Researcher: The target is an Lsr2 DNA-binding domain-containing protein from Streptomycetaceae, with this sequence: MIQVPKIEGELDLEDVAAWCLRQKWLGITEQSPMYRNRDFFPQLLELYRTERARELRQEAEEAARRTELERRAAESRAAQQRAYEHQRLMRDMREWGRENGFFVGTRGRIPRKVINAYNEAKGIS

The starting minibinder is: PPEDPRLSPAERRARRRRIRRAVIRLNLYAARWYLEQALAAAESGDPSGGLTPREARRMRRQLPAEIARVERLLRQ

Predicted starting complex, target first:
């Protein structure tokens, strides 16, 4: 037996009615006799249960993908911000070092003693 | 409706069968309902309703059999 996911339990007939109108391939309008009479025969209800379950799963998967994309974008932005803050800190250390008697260029590696002196002067451990 | 590539071939066949069953019955339900409306109109006897007396008598005679045939199809 093929297992097919479906919505279980008692159905809200207004949800079924709205769903039917959204399915263009059903050809149902508000004037359709089945719709006006609310006569949702068993085969239509079974179709609703299985198709709606698939739609809800797809919507959840899309939402999960969007959440993951947002998480990755936030991580990328945070990494960019950390890199920017690091470069700014390096620039500030070089400027401070030159102003305080250390031999430091505008580029290149910062000597450990300059880093230590900067941290001590700013109260950084 | 579009095929769902996430389904196995057996699942796609089962889905198509469910869709076809529902659509066929939906159309048969509508056909029966409209035939019933036509019969009701023929039975009203309103001469302004667009049918001659001869046409109305013919419809009253013939439509019950057509409705019964559609009802038989719906019960299968």

Modeller: All structures and binding changes discussed here are computational predictions, not measurements.

Researcher: What does Arg18Tyr + Ala22Val + Arg25Lys do in the binder's first helix?

Modeller: It is expected to help, and this variant becomes the parent. Tyr18 trades arginine's hydrogen bond with target Thr50 for one to the backbone of Gln43, and rests against Leu47. Ala22 reached only target Leu47, whereas Val22 also meets Phe41, Gln43 and Leu44. Lys25 stays against target Phe41 and Gln43. Fuller coverage of this largely nonpolar patch probably contributes, though no single mutation can be credited.

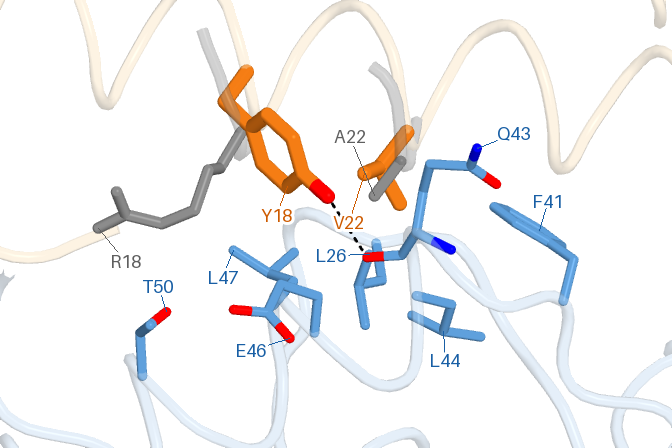
Ala22Val and Arg18Tyr near target Phe41, Gln43, Leu44 and Leu47, with old side chains gray, new ones orange and target residues blue. Only one of the repeated predictions is pictured each time, with dashes for its possible hydrogen bonds; the text follows the consensus of the predictions, so the two can differ.

Researcher: What about Ile19Leu + Val22Phe?

Modeller: That pair is predicted to be very damaging, so the parent stays. Leu19 keeps target Trp25 but loses Leu47. Phe22 reaches target Leu26 and Phe40 at the expense of Phe41, while binder Tyr18 loses its backbone hydrogen bond and its contact with Leu47. The ring may be too bulky to fit without displacing its neighbours.

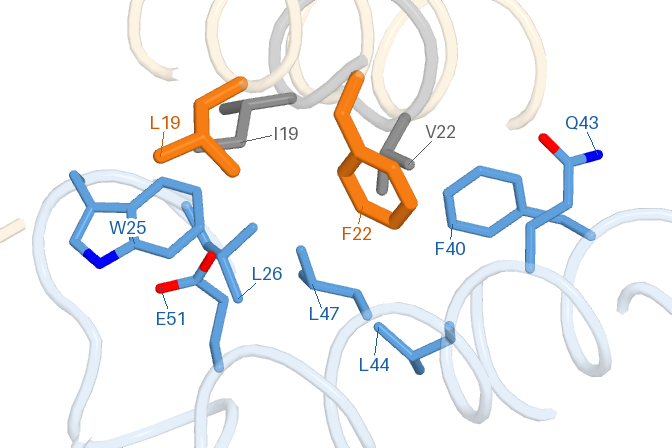
Val22Phe and Ile19Leu beside target Trp25, Leu26, Phe40, Leu44 and Leu47.

Researcher: And Glu3Arg + Ala65Gly?

Modeller: This is predicted to be advantageous, and both mutations carry forward. In the binder's opening loop, Glu3 had no lasting partner, while Arg3 forms a backbone hydrogen bond with target Gln58. Position 65, in the second helix, stays off the target either way. Since the new bond involves backbone, it doesn't show that arginine itself is needed.

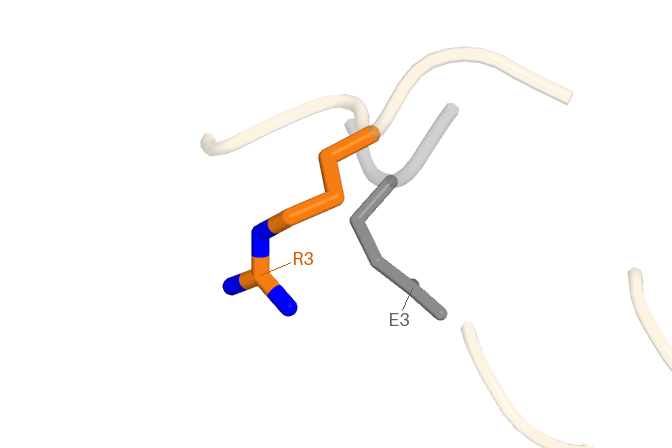
Glu3Arg, with no target residue close enough to be drawn.

Researcher: How does Asp4Tyr + Arg6Tyr + Leu26Thr fare?

Modeller: It is expected to hurt and is dropped. Tyr4 hydrogen-bonds to target Glu51 but gives up aspartate's salt bridge with Arg54, and Tyr6 lies against Arg54 instead of Arg57. In the first helix, binder Leu26 nestled among target Leu26, Ile28, Met34 and Phe41, of which the smaller, more polar threonine keeps only Ile28. Both the charge pairing and the hydrophobic packing are plausible costs.

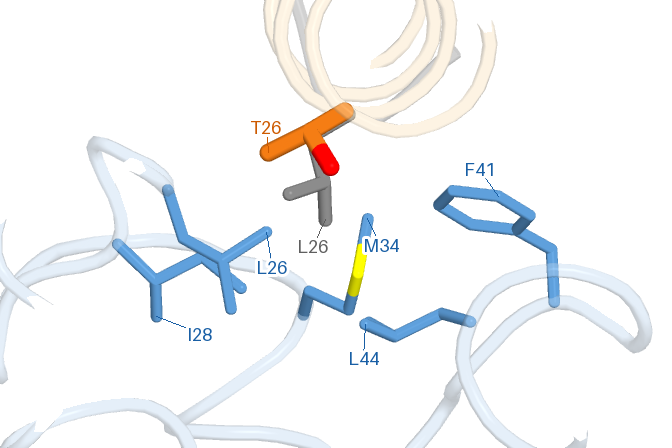
Leu26Thr with target Leu26, Ile28, Met34 and Phe41.

Researcher: What happens with Tyr29Phe + Tyr34Arg?

Modeller: The pair is predicted to be helpful, giving a new parent. Without its hydroxyl, Phe29 gives up hydrogen bonds to target Asn37 and Asp39 and contact with Pro33, but keeps Met34 and gains Phe41. Arg34 no longer touches target Pro33 as tyrosine did. A purely nonpolar ring may suit the patch better, though the two mutations aren't separated.

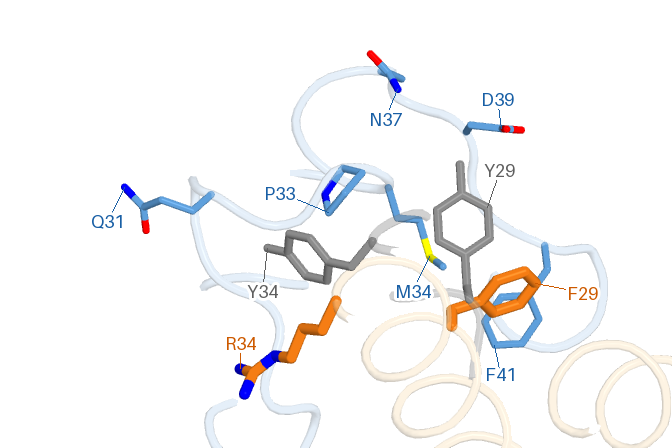
Tyr29Phe and Tyr34Arg near target Pro33, Met34, Asn37, Asp39 and Phe41.

Researcher: What is the outlook for Val23Leu + Lys25Glu + Leu26Ile?

Modeller: It is predicted to be very harmful, and the parent stands. The binder shifts, and Leu23 loses valine's light touch on target Trp25 and Leu26. Glu25 keeps neither lysine's contact with target Phe41 nor its hydrogen bond to Gln43, and Ile26 retains only Phe41. Reversing the charge, or branching closer to the backbone at 26, might unseat the helix.

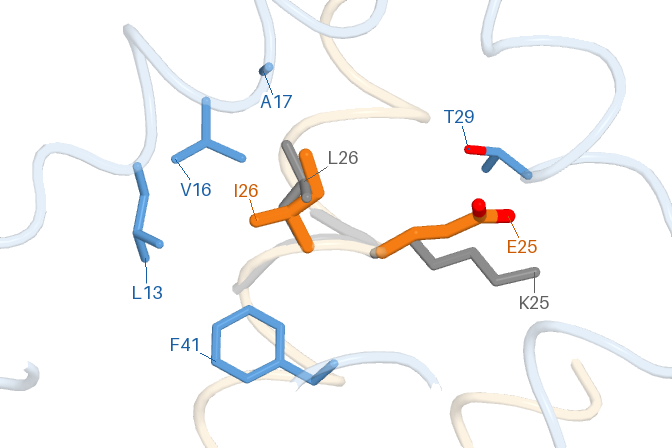
Leu26Ile and Lys25Glu near target Val16, Ala17 and Phe41, with the old binder laid onto the new pose.

Researcher: How about Tyr18Arg + Phe29Gln?

Modeller: Expect this to hurt badly, so neither is kept. Arg18 forms a salt bridge with target Glu51 and touches Thr50, abandoning tyrosine's place against Gln43, Glu46 and Leu47. Gln29 leaves target Met34 and Phe41 for Phe40, and the binder moves. The salt bridge apparently cannot make up for losing both rings.

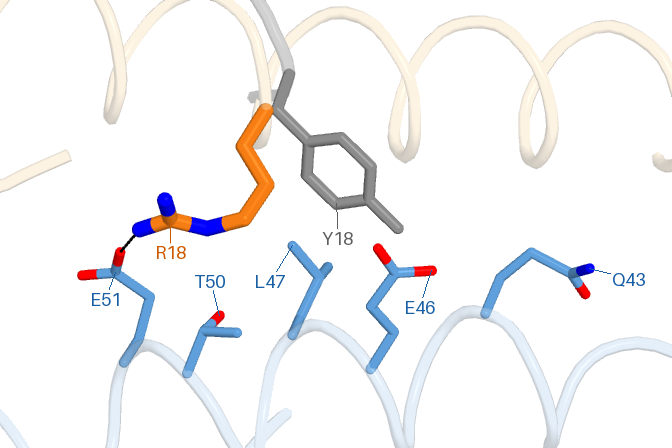
Tyr18Arg with target Gln43, Glu46, Leu47, Thr50 and Glu51.

Researcher: And Lys25Tyr + Leu26Ile?

Modeller: This variant is expected to hurt severely and is set aside. With the binder displaced, Tyr25 only grazes target Ile28 and Thr29, while Ile26 leaves its hydrophobic cluster for target Val16 and Ala17. Both variants containing Ile26 move, which suggests that shape matters here, although both also replace binder Lys25.

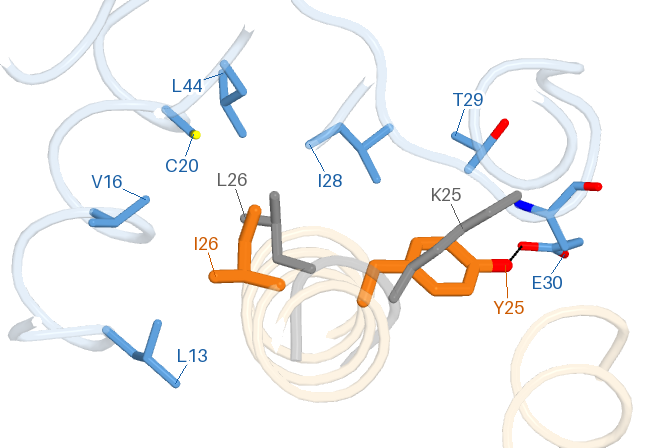
Leu26Ile and Lys25Tyr near target Val16, Ile28 and Thr29, with the old binder laid onto the new pose.

Researcher: What comes of Tyr18Arg + Trp33Asp + Arg34Leu?

Modeller: It is predicted to be harmful, leaving the parent in place. Arg18 merely brushes target Leu47 and Thr50, without tyrosine's hydrogen bond to the Gln43 backbone. Asp33 still touches target Pro33, as tryptophan did, and position 34 remains out of contact. The clearest loss is at 18, consistent with a preference for tyrosine.

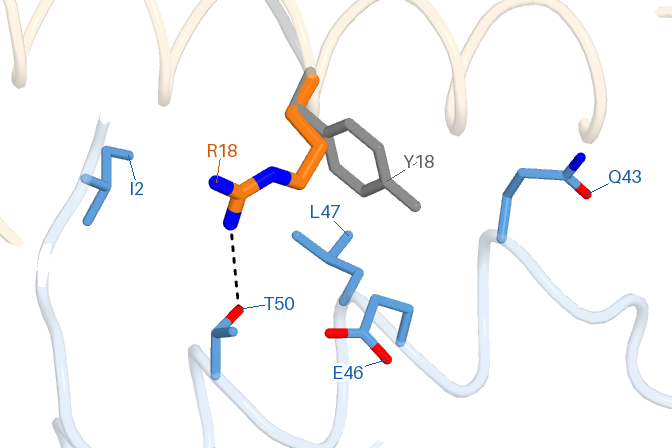
Tyr18Arg beside target Gln43, Glu46, Leu47 and Thr50.

Researcher: What about Asp4Phe + Arg15Gln?

Modeller: These are predicted to be highly damaging together and are discarded. In the parent, loop residue Asp4 forms salt bridges with target Arg54 and Arg57, while Arg15 in the first helix pairs with target Glu51. Neither neutral replacement holds a contact, and the binder adopts a different placement. Those complementary charges probably help orient it.

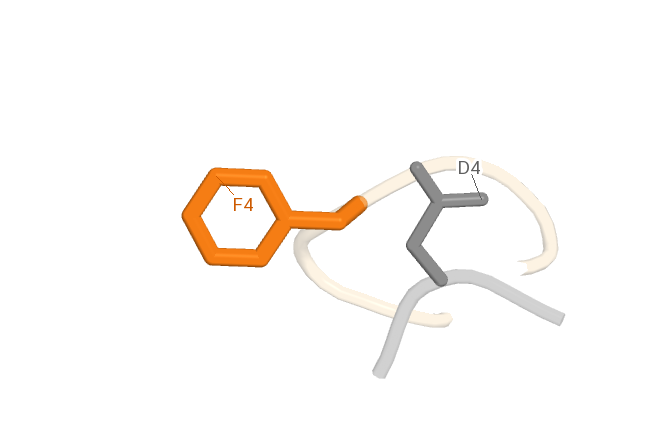
Asp4Phe, with the old binder laid onto the new pose and no target residue near enough to draw.

Researcher: How does Leu7Gln + Arg15Pro + Val22Tyr turn out?

Modeller: It is expected to hurt greatly and is not adopted. No reliable arrangement emerges, so the new contacts are unknown. Binder Leu7 only skimmed target Arg54. By inference, proline removes the salt bridge to target Glu51 and strains the helix, while tyrosine may overfill valine's site.

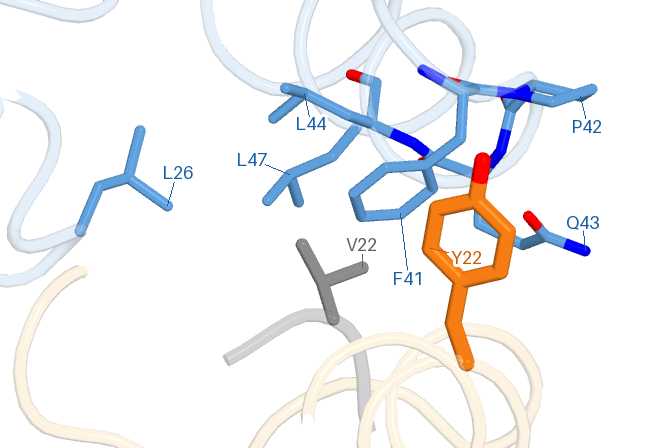
Val22Tyr near target Phe41, Gln43, Leu44 and Leu47, with the variant laid onto the parent's pose.

Researcher: And Pro1Ser + Ile19Asn?

Modeller: The prediction is that this is very harmful, so the parent remains. The binder's position is too uncertain to assign contacts. In the parent, Pro1 and Ile19 both lean against target Trp25, and Ile19 also meets Leu47. Polar replacements would probably cover that hydrophobic surface poorly.

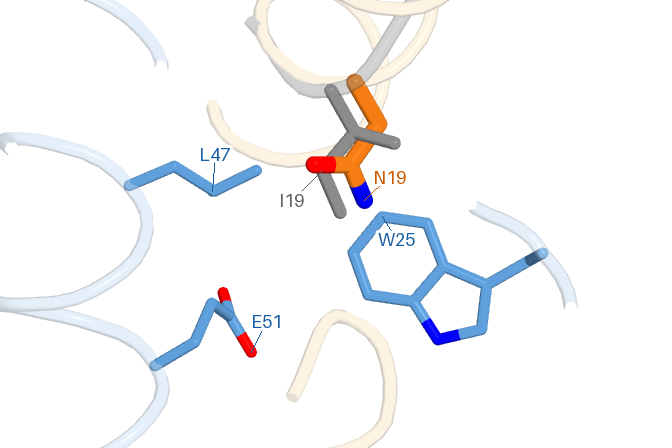
Ile19Asn near target Trp25, Leu47 and Glu51, with the variant laid onto the parent's pose.

Researcher: What does Asp4Glu + Lys25His + Leu26Met do?

Modeller: It is predicted to be strongly damaging and is rejected. The longer Glu4 keeps the salt bridge to target Arg57, but loses Arg54 and approaches the like-charged Glu61. Binder Pro1 and Arg3 also lose their contacts. His25 gives up the hydrogen bond to target Gln43, and Met26 loses Ile28. Keeping charge or hydrophobicity seems insufficient when the geometry changes.

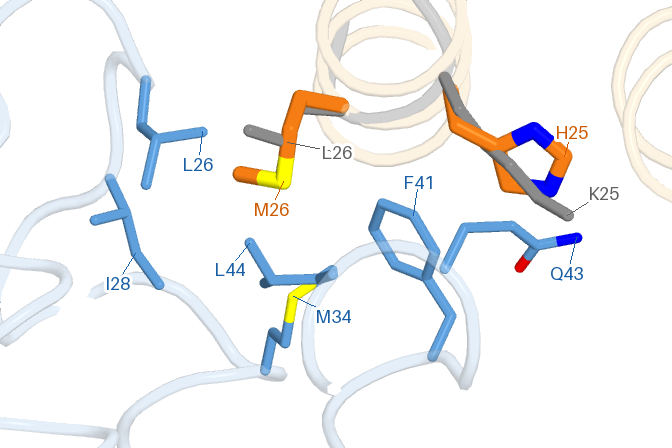
Leu26Met and Lys25His with target Leu26, Ile28, Met34, Phe41 and Gln43.

Researcher: How about Asp4Ala + Leu7Phe + Glu11Trp?

Modeller: This combination is expected to hurt substantially, and the parent is retained. Ala4 cannot form salt bridges with target Arg54 and Arg57, and Phe7 finds no partner. Position 11, in the first helix, goes from grazing target Gln3 to grazing Pro33 as the binder shifts. Binder Pro1 and Arg3 detach again, suggesting that Asp4 anchors the loop.

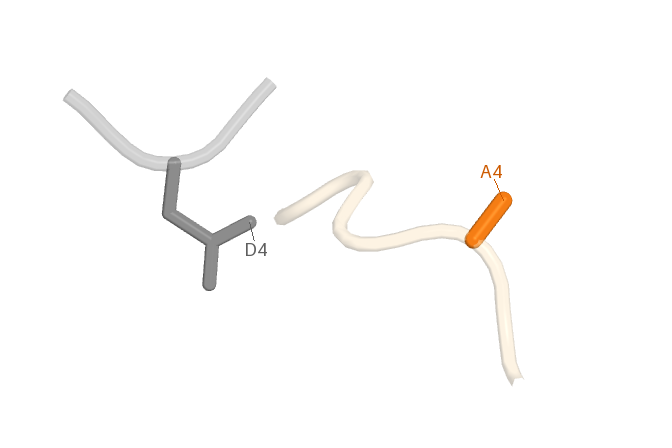
Asp4Ala, with the old binder laid onto the new pose and no target residue within drawing range.

Researcher: What is predicted for Arg6Gln + Leu26Phe?

Modeller: It is predicted to be very damaging, and neither mutation carries forward. Gln6 hydrogen-bonds to target Arg57 and Glu61, relieving a like-charge encounter with the former but sacrificing a salt bridge with the latter. Phe26 keeps target Ile28, Met34 and Phe41 while losing target Leu26. These modest contact changes don't fully explain so large an effect.

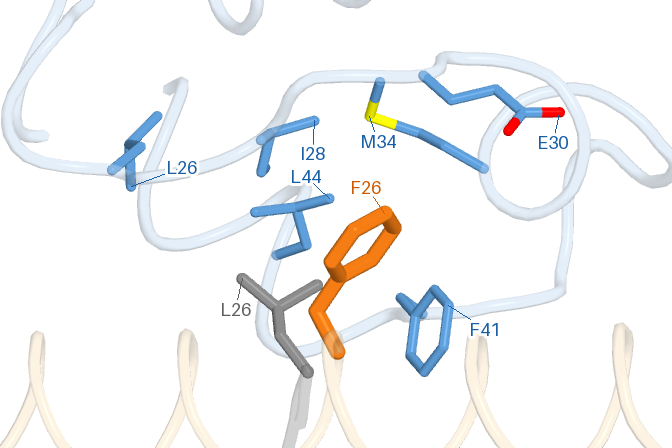
Leu26Phe among target Leu26, Ile28, Met34 and Phe41.

Researcher: And Glu11Asp + Phe29Lys?

Modeller: That is expected to hurt, so the parent is unchanged. Asp11 touches target Met1 instead of Gln3. Lys29 leaves target Met34 and Phe41, gaining a salt bridge with Asp39 and hydrogen bonds to its backbone and to Gln43. The binder shifts, and its Tyr18 comes away from target Gln43 and Leu47. The new polar bonds seem a poor exchange for that packing.

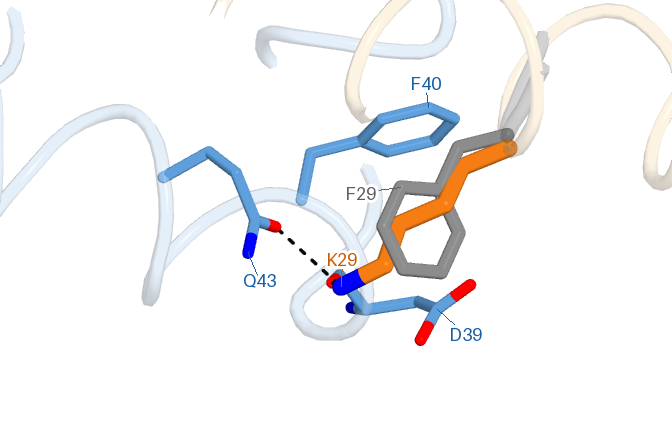
Phe29Lys near target Asp39, Phe40 and Gln43, with the old binder laid onto the new pose.

Researcher: What about Glu11Met + Arg15Leu?

Modeller: This pair is predicted to be severely harmful and is left behind. No dependable binding arrangement appears, so any explanation is tentative. Binder Glu11 had little contact to lose, but leucine cannot replace Arg15's salt bridge with target Glu51, making that the likelier cause.

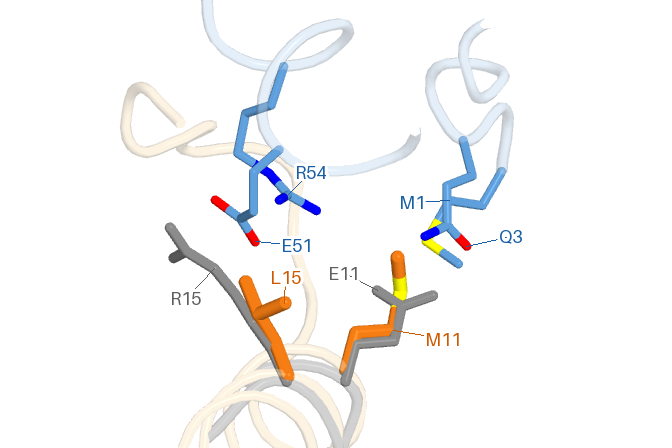
Arg15Leu and Glu11Met near target Met1, Gln3, Glu51 and Arg54, with the variant laid onto the parent's pose.

Researcher: How does Arg6Ile + Glu11Tyr + Val22Ile fare?

Modeller: It is expected to hurt and is not kept. Ile22 retains valine's partners. Ile6 leaves target Arg57 and Glu61 for Val4 and Pro5, and Tyr11 settles against target Ile2 and Val4. Binder Pro1 and Arg3 lose their contacts, and Asp4 no longer lies against target Arg54, so the rearranged loop looks more responsible than position 22.

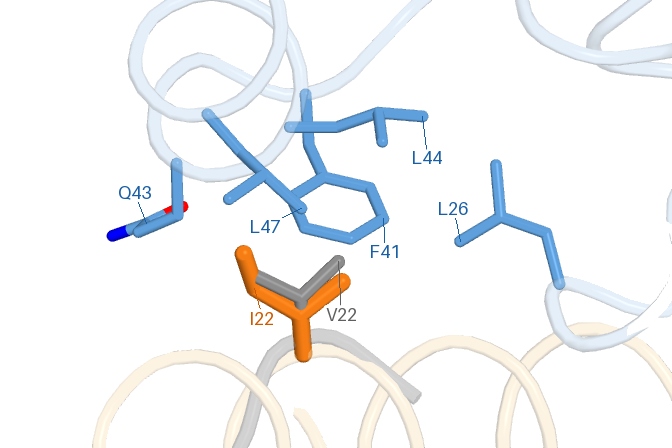
Val22Ile with target Phe41, Gln43, Leu44 and Leu47.

Researcher: Which design is best overall?

Modeller: The one carrying Glu3Arg + Arg18Tyr + Ala22Val + Arg25Lys + Tyr29Phe + Tyr34Arg + Ala65Gly. It is predicted to bind far better than the start, with a confidently modelled interface. Its sequence is: PPRDPRLSPAERRARRRYIRRVVIKLNLFAARWRLEQALAAAESGDPSGGLTPREARRMRRQLPGEIARVERLLRQ

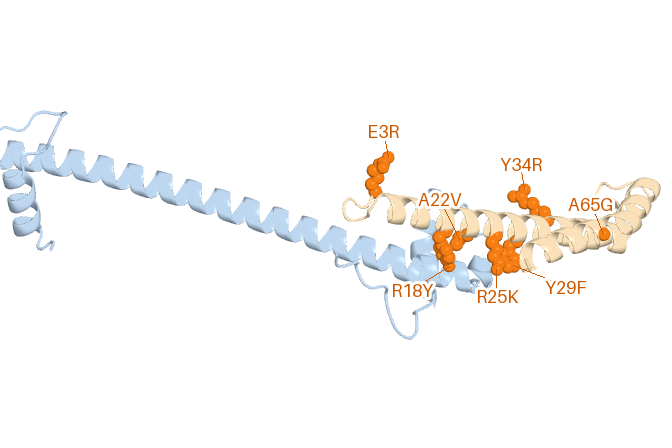
The whole final complex, with the target pale blue, the binder pale orange and side chains that differ from the start as orange spheres.

Researcher: What does this target want from a binder?

Modeller: The predictions favor a helix with a closely fitted hydrophobic face. That means isoleucine at binder position 19 against target Trp25 and Leu47, a compact branched residue at 22 against Phe41, Leu44 and Leu47, leucine at 26 among Leu26, Ile28, Met34 and Phe41, and phenylalanine at 29 against Met34 and Phe41. At the edge, binder Tyr18 and Lys25 hydrogen-bond to target Gln43.

They also favor matching charges beside that face: binder Asp4 with target Arg54 and Arg57, binder Arg6 with target Glu61, and binder Arg15 with target Glu51. Because the mutations come in groups, each preference is an inference. The predictions argue against large rings at 22, reshaping the side chain at 26, putting polar residues into the hydrophobic face, and removing those salt bridges.